Interviewer: The starting design is an 86-residue minibinder against a DUF695 domain-containing protein from Nocardioides.

The target sequence, possibly one domain of that protein: MTAKTPYAPVLRTQADVEAAWRHLINPLGWPEPRLWFMFIGRDGVPFPQLGQIEEMPAEIDAEGSENVATMMGQLVGDMGFDRVAFLLCRPGGGSPGASDRRNAAELYAACRAAPVPVEVIHLATDKDFWPMPMDMVSTEVA

The starting design: NSKEPKHTTIVEDEDGNEIIVKQYPEFDEDKISKEEMKKIKKFLKLVKKLAPKFLNKEKKKGNKLILTLIFIIEDPEYTFQFEAKN

Predicted complex (target, then binder):
């Protein structure tokens, strides 16, 4: 029997979070849009249970973002996590487009309203990972 | 041996929503503190309570989402393998 321990890096920066997603999520290639979530503890270490939501609609509306943020907020509160990190996934290549930025903006807005502390949101396409910091996306929904 | 996660369906609510936990049988509980194992069990219990509410709200909007929990293992090269690609 082979023994394994949880993956436990300390995630301090956006680059650390991106590296964690690159380590955890491979190979790339999405049959449909998905949303991953990872909780980060107060010590900067990710909680060893990732969440994935499959069959996401291509456009995440405000109500959908609120539903996600409500569940994330309840988990953060009850577990004492520091924050949640999201990875938006969709088919196709390229850097973040308008639709990708709009979806991230909806999640940021919902998390701010809940409130839920949220890490920089990332995109995973079929080809690569991209950060979508709040200042990149803040004008898409306004 | 570590090729595929053990796939466990946890809960199906009265509306047919499922929560799926993927667990690797190679997970060594002796390498995890009792405090951390307690947190993992608490997290799973909370997700079992909260996820049906979330999934039912989305189902009423016409979105039949699938929520999967994936346990992260120690080996970076084999933490898990993405299985949903067609």
């Amino acid at each position: 029997m082979t023994a394994k321990t949880p993956y436990a890096p300390v995630l301090r920066t956006q680059a650390d979070v991106e590296a964690a997603w690159r380590h955890l999520i491979n190979p790339l290639g999405w049959p449909e849009p998905r949303l991953w979530f990872m909780f980060i503890g107060r010590d900067g270490v990710p909680f060893p249970q990732l969440g994935q939501i499959e069959e996401m609609p291509a456009e995440i509306d405000a109500e959908g973002s609120e539903n996600v943020a409500t569940m994330m907020g309840q988990l953060v509160g009850d577990m004492g996590f520091d924050r949640v990190a999201f990875l938006l996934c969709r088919p196709g290549g390229g850097s973040p487009g308008a639709s990708d930025r709009r979806n991230a903006a909806e999640l940021y807005a919902a998390c701010r309203a809940a409130p839920v502390p949220v890490e920089v949101i990332h995109l995973a396409t079929d080809k690569d990972f991209w950060p979508m910091p709040m200042d990149m996306v803040s004008t898409e929904v306004a | 041996n570590s090729k595929e996660p053990k796939h466990t369906t946890i809960v199906e609510d009265e509306d047919g929503n499922e929560i799926i936990v993927k667990q690797y049988p190679e997970f060594d509980e002796d390498k995890i503190s009792k405090e951390e194992m307690k947190k993992i069990k608490k997290f799973l219990k909370l997700v079992k309570k909260l996820a049906p509410k979330f999934l039912n709200k989305e189902k009423k909007k016409g979105n039949k989402l699938i929520l999967t929990l994936i346990f992260i293992i120690e080996d970076p090269e084999y933490t898990f393998q993405f299985e949903a690609k067609n």

How does it sit?

Designer: Every verdict on binding comes from a predicted interface, so structures and outcomes alike are computed, not measured. The binder's first helix lies along a largely hydrophobic target surface that includes Phe47, Met71, Leu75 and Met79. Its third strand pairs with a target strand through backbone hydrogen bonds to Leu50, Gln52 and Glu54. Each step is compared with the parent sequence, the best design so far.

Interviewer: Binder Lys61, in the helix, forms a salt bridge with target Asp61 and rests against Glu63. What does K61R do?

Designer: It is predicted to be neutral, so the parent sequence stays. Arginine forms salt bridges with both acidic residues, but lysine apparently serves this patch just as well.

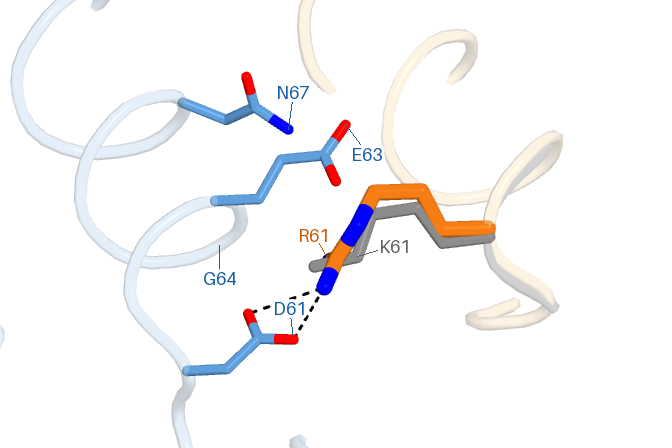
K61R beside target Asp61 and Glu63, with the old side chain gray, the new one orange and target residues blue. The close-ups each come from a single predicted structure, whose polar contacts are dashed; the text goes by what most predictions agree on, which may be fewer bonds.

Interviewer: What about P25K/F43K? Binder Pro25 is in a loop with no lasting target contact, while Phe43, in the helix, meets target Phe39, Phe47, Gln49, Leu75, Met79 and Phe81.

Designer: The pair ranks higher and becomes the parent sequence. Lys43 keeps those neighbours except Leu75 and adds a hydrogen bond to Gln49, though some contacts elsewhere go, including binder Glu74's backbone bond to target Thr5. Lysine's carbon stem may suit the hydrophobic patch while its tip finds a polar partner, but neither mutation can be credited alone.

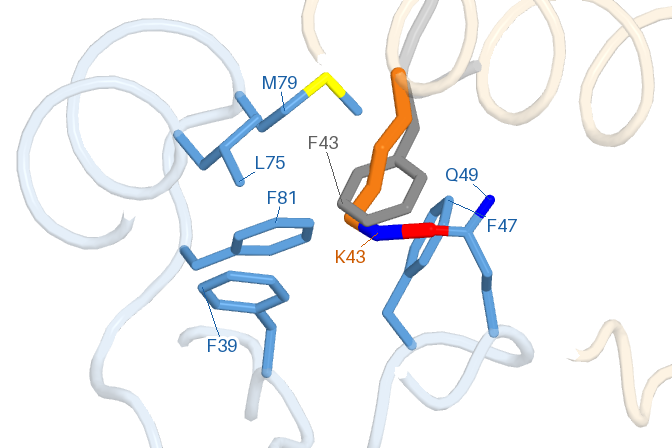
F43K among target Phe39, Phe47, Gln49, Leu75, Met79 and Phe81.

Interviewer: The binder's helical Leu50 lies against target Met71, Gln74 and Leu75. How does L50P fare?

Designer: It is far less likely to bind, by the model, which cannot place it reliably. Proline lacks the backbone hydrogen a helix needs, so it probably distorts this part of the binding face.

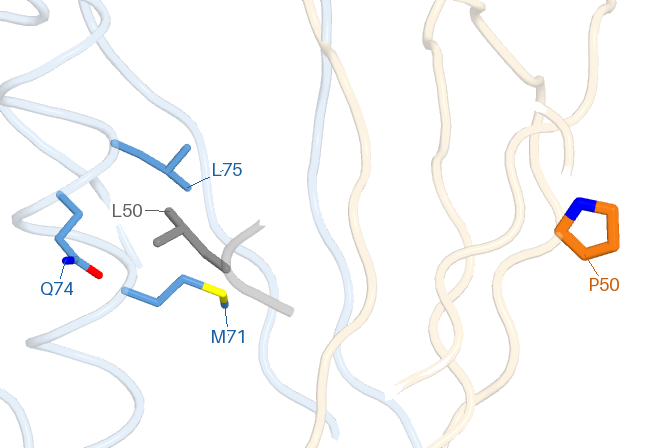
L50P laid onto the parent's pose, near target Met71, Gln74 and Leu75.

Interviewer: And K61Y, replacing the lysine beside target Asp61 and Glu63?

Designer: Predicted affinity decreases sharply, and no dependable binding arrangement emerges. The likely trouble is trading a flexible positive side chain for a bulky, uncharged ring at an acidic patch.

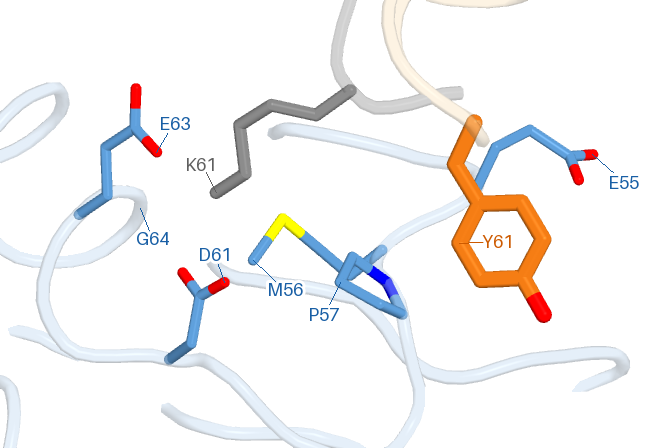
K61Y laid onto the parent's pose, near target Met56, Pro57, Asp61 and Glu63.

Interviewer: In the parent sequence, loop residue Ile73 touches target Pro48. What happens with I73V?

Designer: It ranks about the same and is not carried forward. Valine still reaches Pro48, suggesting that isoleucine's extra carbon adds little.

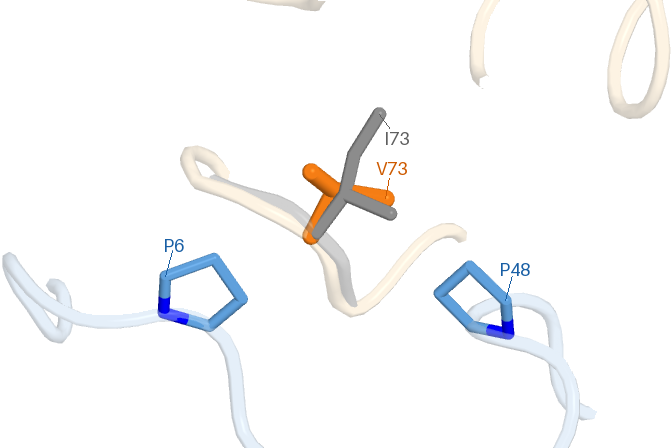
I73V with target Pro6 and Pro48.

Interviewer: Binder Leu65, in the loop before the third strand, nestles against target Ile53 and Met56. What does L65E give?

Designer: Much lower predicted affinity. Glutamate keeps Ile53 but loses Met56, and some helix contacts disappear, including binder Lys42's hydrogen bond to the backbone of target Asp78. A charge is probably costly against these hydrophobic side chains.

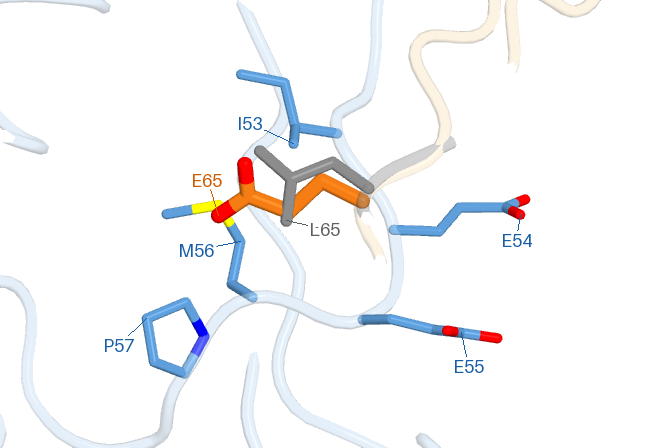
L65E beside target Ile53, Glu54, Glu55, Met56 and Pro57.

Interviewer: Just past that strand, binder Ile72 touches target Leu24, Pro48 and Leu50, with a backbone hydrogen bond to Pro48. How about I72L?

Designer: Predicted affinity increases, and I72L joins P25K/F43K in the parent sequence. Leucine keeps the backbone bond and its contacts with target Pro48 and Leu50, but loses Leu24, and a few contacts elsewhere go too. The contacts don't explain the gain; perhaps leucine's branching suits the loop better.

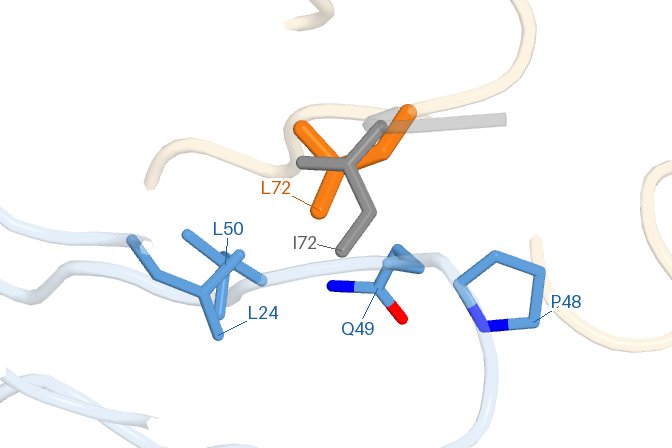
I72L with target Leu24, Pro48, Gln49 and Leu50.

Interviewer: K61R/L69N changes the lysine paired with target Asp61 and a strand leucine that leans on target Gln49. What is the result?

Designer: It ranks lower. Arg61 bridges to target Asp61 and Glu63, and Asn69 hydrogen-bonds to Gln49. Since K61R alone is neutral in the starting design, L69N is the likelier cause, perhaps because asparagine favors strands less and offers less hydrophobic surface.

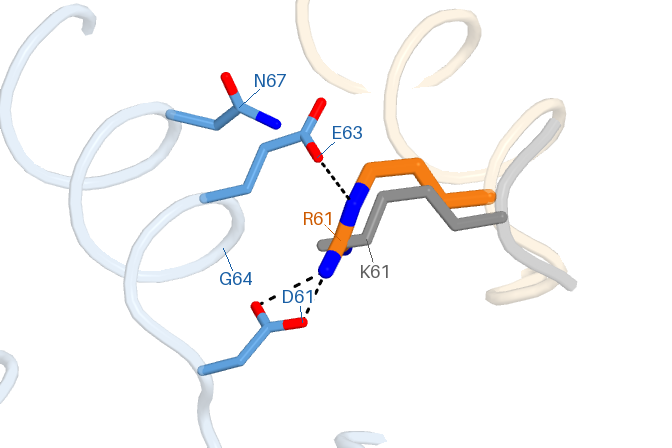
K61R near target Asp61, Glu63, Gly64 and Asn67.

Interviewer: And K43F/L69N? Both old residues touch target Gln49, with Lys43 hydrogen-bonding to it and also meeting target Phe39, Phe47 and Met79.

Designer: That combination is predicted to be deleterious. Phe43 gains target Leu75 and Phe81 but gives up the hydrogen bond, while Asn69 only grazes target Pro48 and Gln49. L69N could account for the drop, so this doesn't establish that lysine beats phenylalanine at position 43.

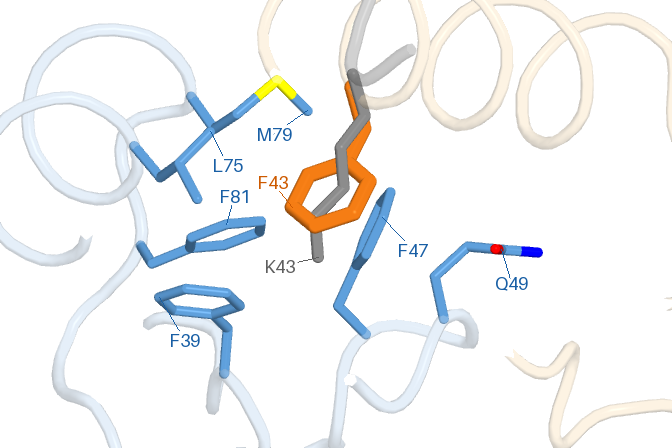
K43F among target Phe39, Phe47, Gln49, Leu75, Met79 and Phe81.

Interviewer: K39E/K61R alters two helix lysines, one resting on target Phe47 and the other paired with target Asp61. Where does it rank?

Designer: About level with the parent sequence, which stays. Glu39 still meets Phe47, and Arg61 again adds a salt bridge to target Glu63. The contact at position 39 seems to depend more on the side chain's carbons than on its charge.

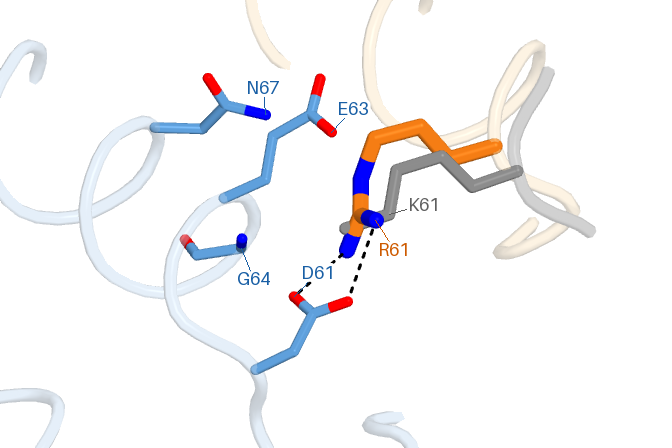
K61R with target Asp61, Glu63, Gly64 and Asn67.

Interviewer: What about F54Y/K64I? The binder's helical Phe54 sits among target Ile53, Asn67, Val68 and Met71, and its loop residue Lys64 just brushes target Glu55.

Designer: Predicted affinity is lower. Both new residues keep the same neighbours, so the contacts offer no explanation. Tyrosine's hydroxyl may be awkward in a mostly hydrophobic site, but K64I could also be responsible.

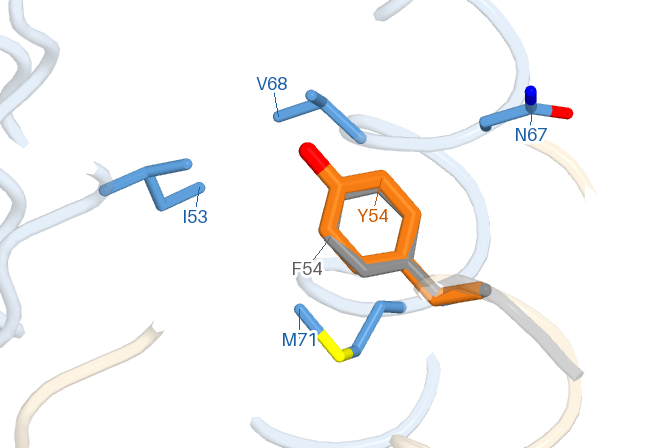
F54Y among target Ile53, Asn67, Val68 and Met71.

Interviewer: In the binder's helix, Leu46 contacts target Leu75, Asp78 and Met79, while Glu58 hydrogen-bonds to target Asn67. What does L46M/E58K do?

Designer: It ranks far lower, with no placement reliable enough to read contacts from. Methionine might fit less snugly, or the new lysine might repel the binder's nearby lysines. The two effects can't be separated.

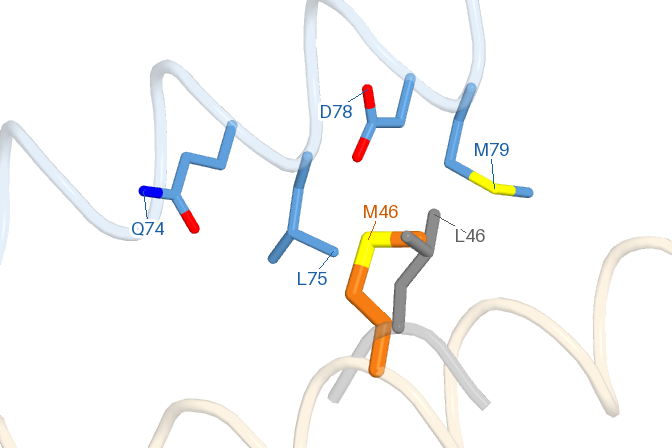
L46M beside target Gln74, Leu75, Asp78 and Met79.

Interviewer: L50F/E58Q changes that same glutamate at target Asn67, plus the leucine against target Met71, Gln74 and Leu75. How does it compare?

Designer: Predicted affinity is essentially unchanged, and neither mutation is kept. Gln58 preserves the hydrogen bond, suggesting that a negative charge isn't required. Phe50 retains only target Gln74, though gains elsewhere, such as a salt bridge from binder Lys61 to target Glu63, may compensate.

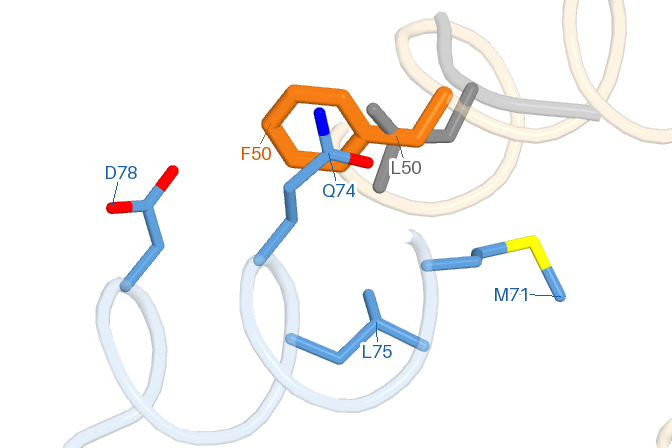
L50F with target Met71, Gln74, Leu75 and Asp78.

Interviewer: On the binder's strand, Leu67 touches target Phe37 and Leu69 touches target Gln49. What comes of L67I/L69F?

Designer: By the model, it is less likely to bind. Ile67 meets target Met71 instead of Phe37, while Phe69 spreads over target Phe37, Gln49 and Gly51. Both remain hydrophobic, so shape probably matters, though either mutation could be the cause.

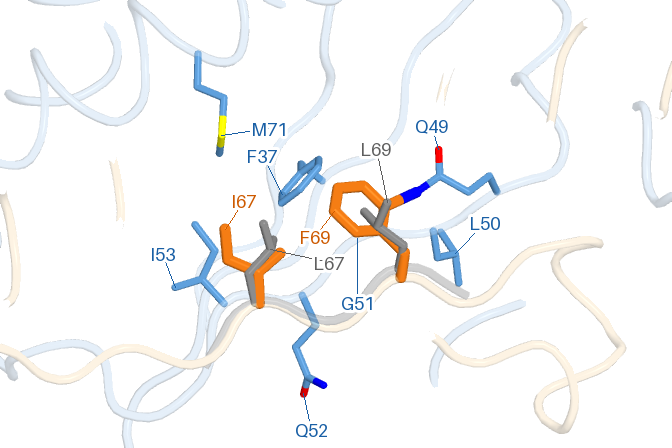
L67I/L69F near target Phe37, Gln49, Gly51 and Met71.

Interviewer: And L67Q alone, at that contact with target Phe37?

Designer: It is predicted to be strongly deleterious. Glutamine loses Phe37 and only skims target Gln52, and binder Glu58's hydrogen bond to target Asn67 is among the other losses. A polar amide seems a poor substitute for leucine against an aromatic ring.

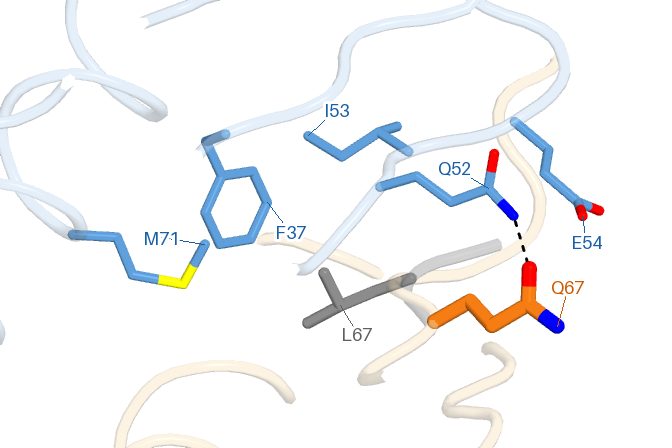
L67Q with target Phe37, Gln52, Ile53 and Met71.

Interviewer: K61L/T68W replaces the lysine at target Asp61 and Glu63, and a strand threonine whose backbone bonds to target Gln52. What happens?

Designer: The variant ranks much lower, and the binder shifts. Leu61 now lies against target Ile53, Met56, Gly64 and Val68. Trp68 touches target Trp36 and bonds to the backbone of target Leu50, so the strand pairing slips by two residues. The lost salt bridge, the bulky tryptophan or both may drive this.

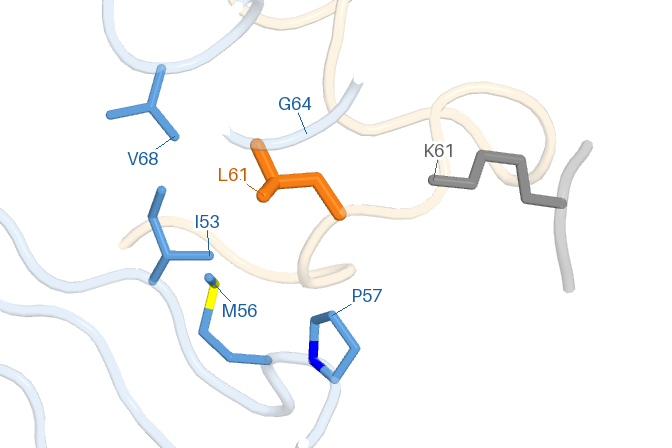
K61L with the old binder laid onto the new pose, near target Ile53, Met56, Gly64 and Val68.

Interviewer: Which design is best overall?

Designer: The one carrying P25K/F43K/I72L. It ranks far higher than the start, and its interface is predicted with confidence.

Its sequence: NSKEPKHTTIVEDEDGNEIIVKQYKEFDEDKISKEEMKKIKKKLKLVKKLAPKFLNKEKKKGNKLILTLIFLIEDPEYTFQFEAKN

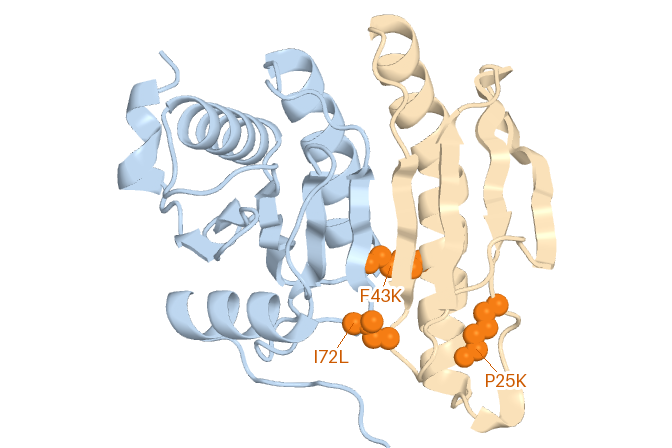
The whole final complex, with the target pale blue, the binder pale orange and the side chains changed by P25K/F43K/I72L as orange spheres.

Interviewer: So what does this target want from a binder?

Designer: The predictions favor an unbroken helix beside a strand paired with target Leu50, Gln52 and Glu54. On the helix, binder Leu46, Val47, Leu50 and Phe54 cover the hydrophobic surface around target Val68, Met71, Leu75 and Met79. Polar contacts flank them: Lys43 to target Gln49, glutamate or glutamine at 58 to target Asn67, and lysine or arginine at 61 to target Asp61.

In and around the binder's strand, the predictions favor leucine at 65, 67, 69 and 72, while positions 39 and 73 appear more forgiving. They disfavor proline at 50, uncharged replacements at 61, and charged or polar ones at 65, 67 and probably 69. Tyrosine at 54, lysine at 58 and large rings at 68 or 69 also warrant caution, though each appears only alongside another mutation.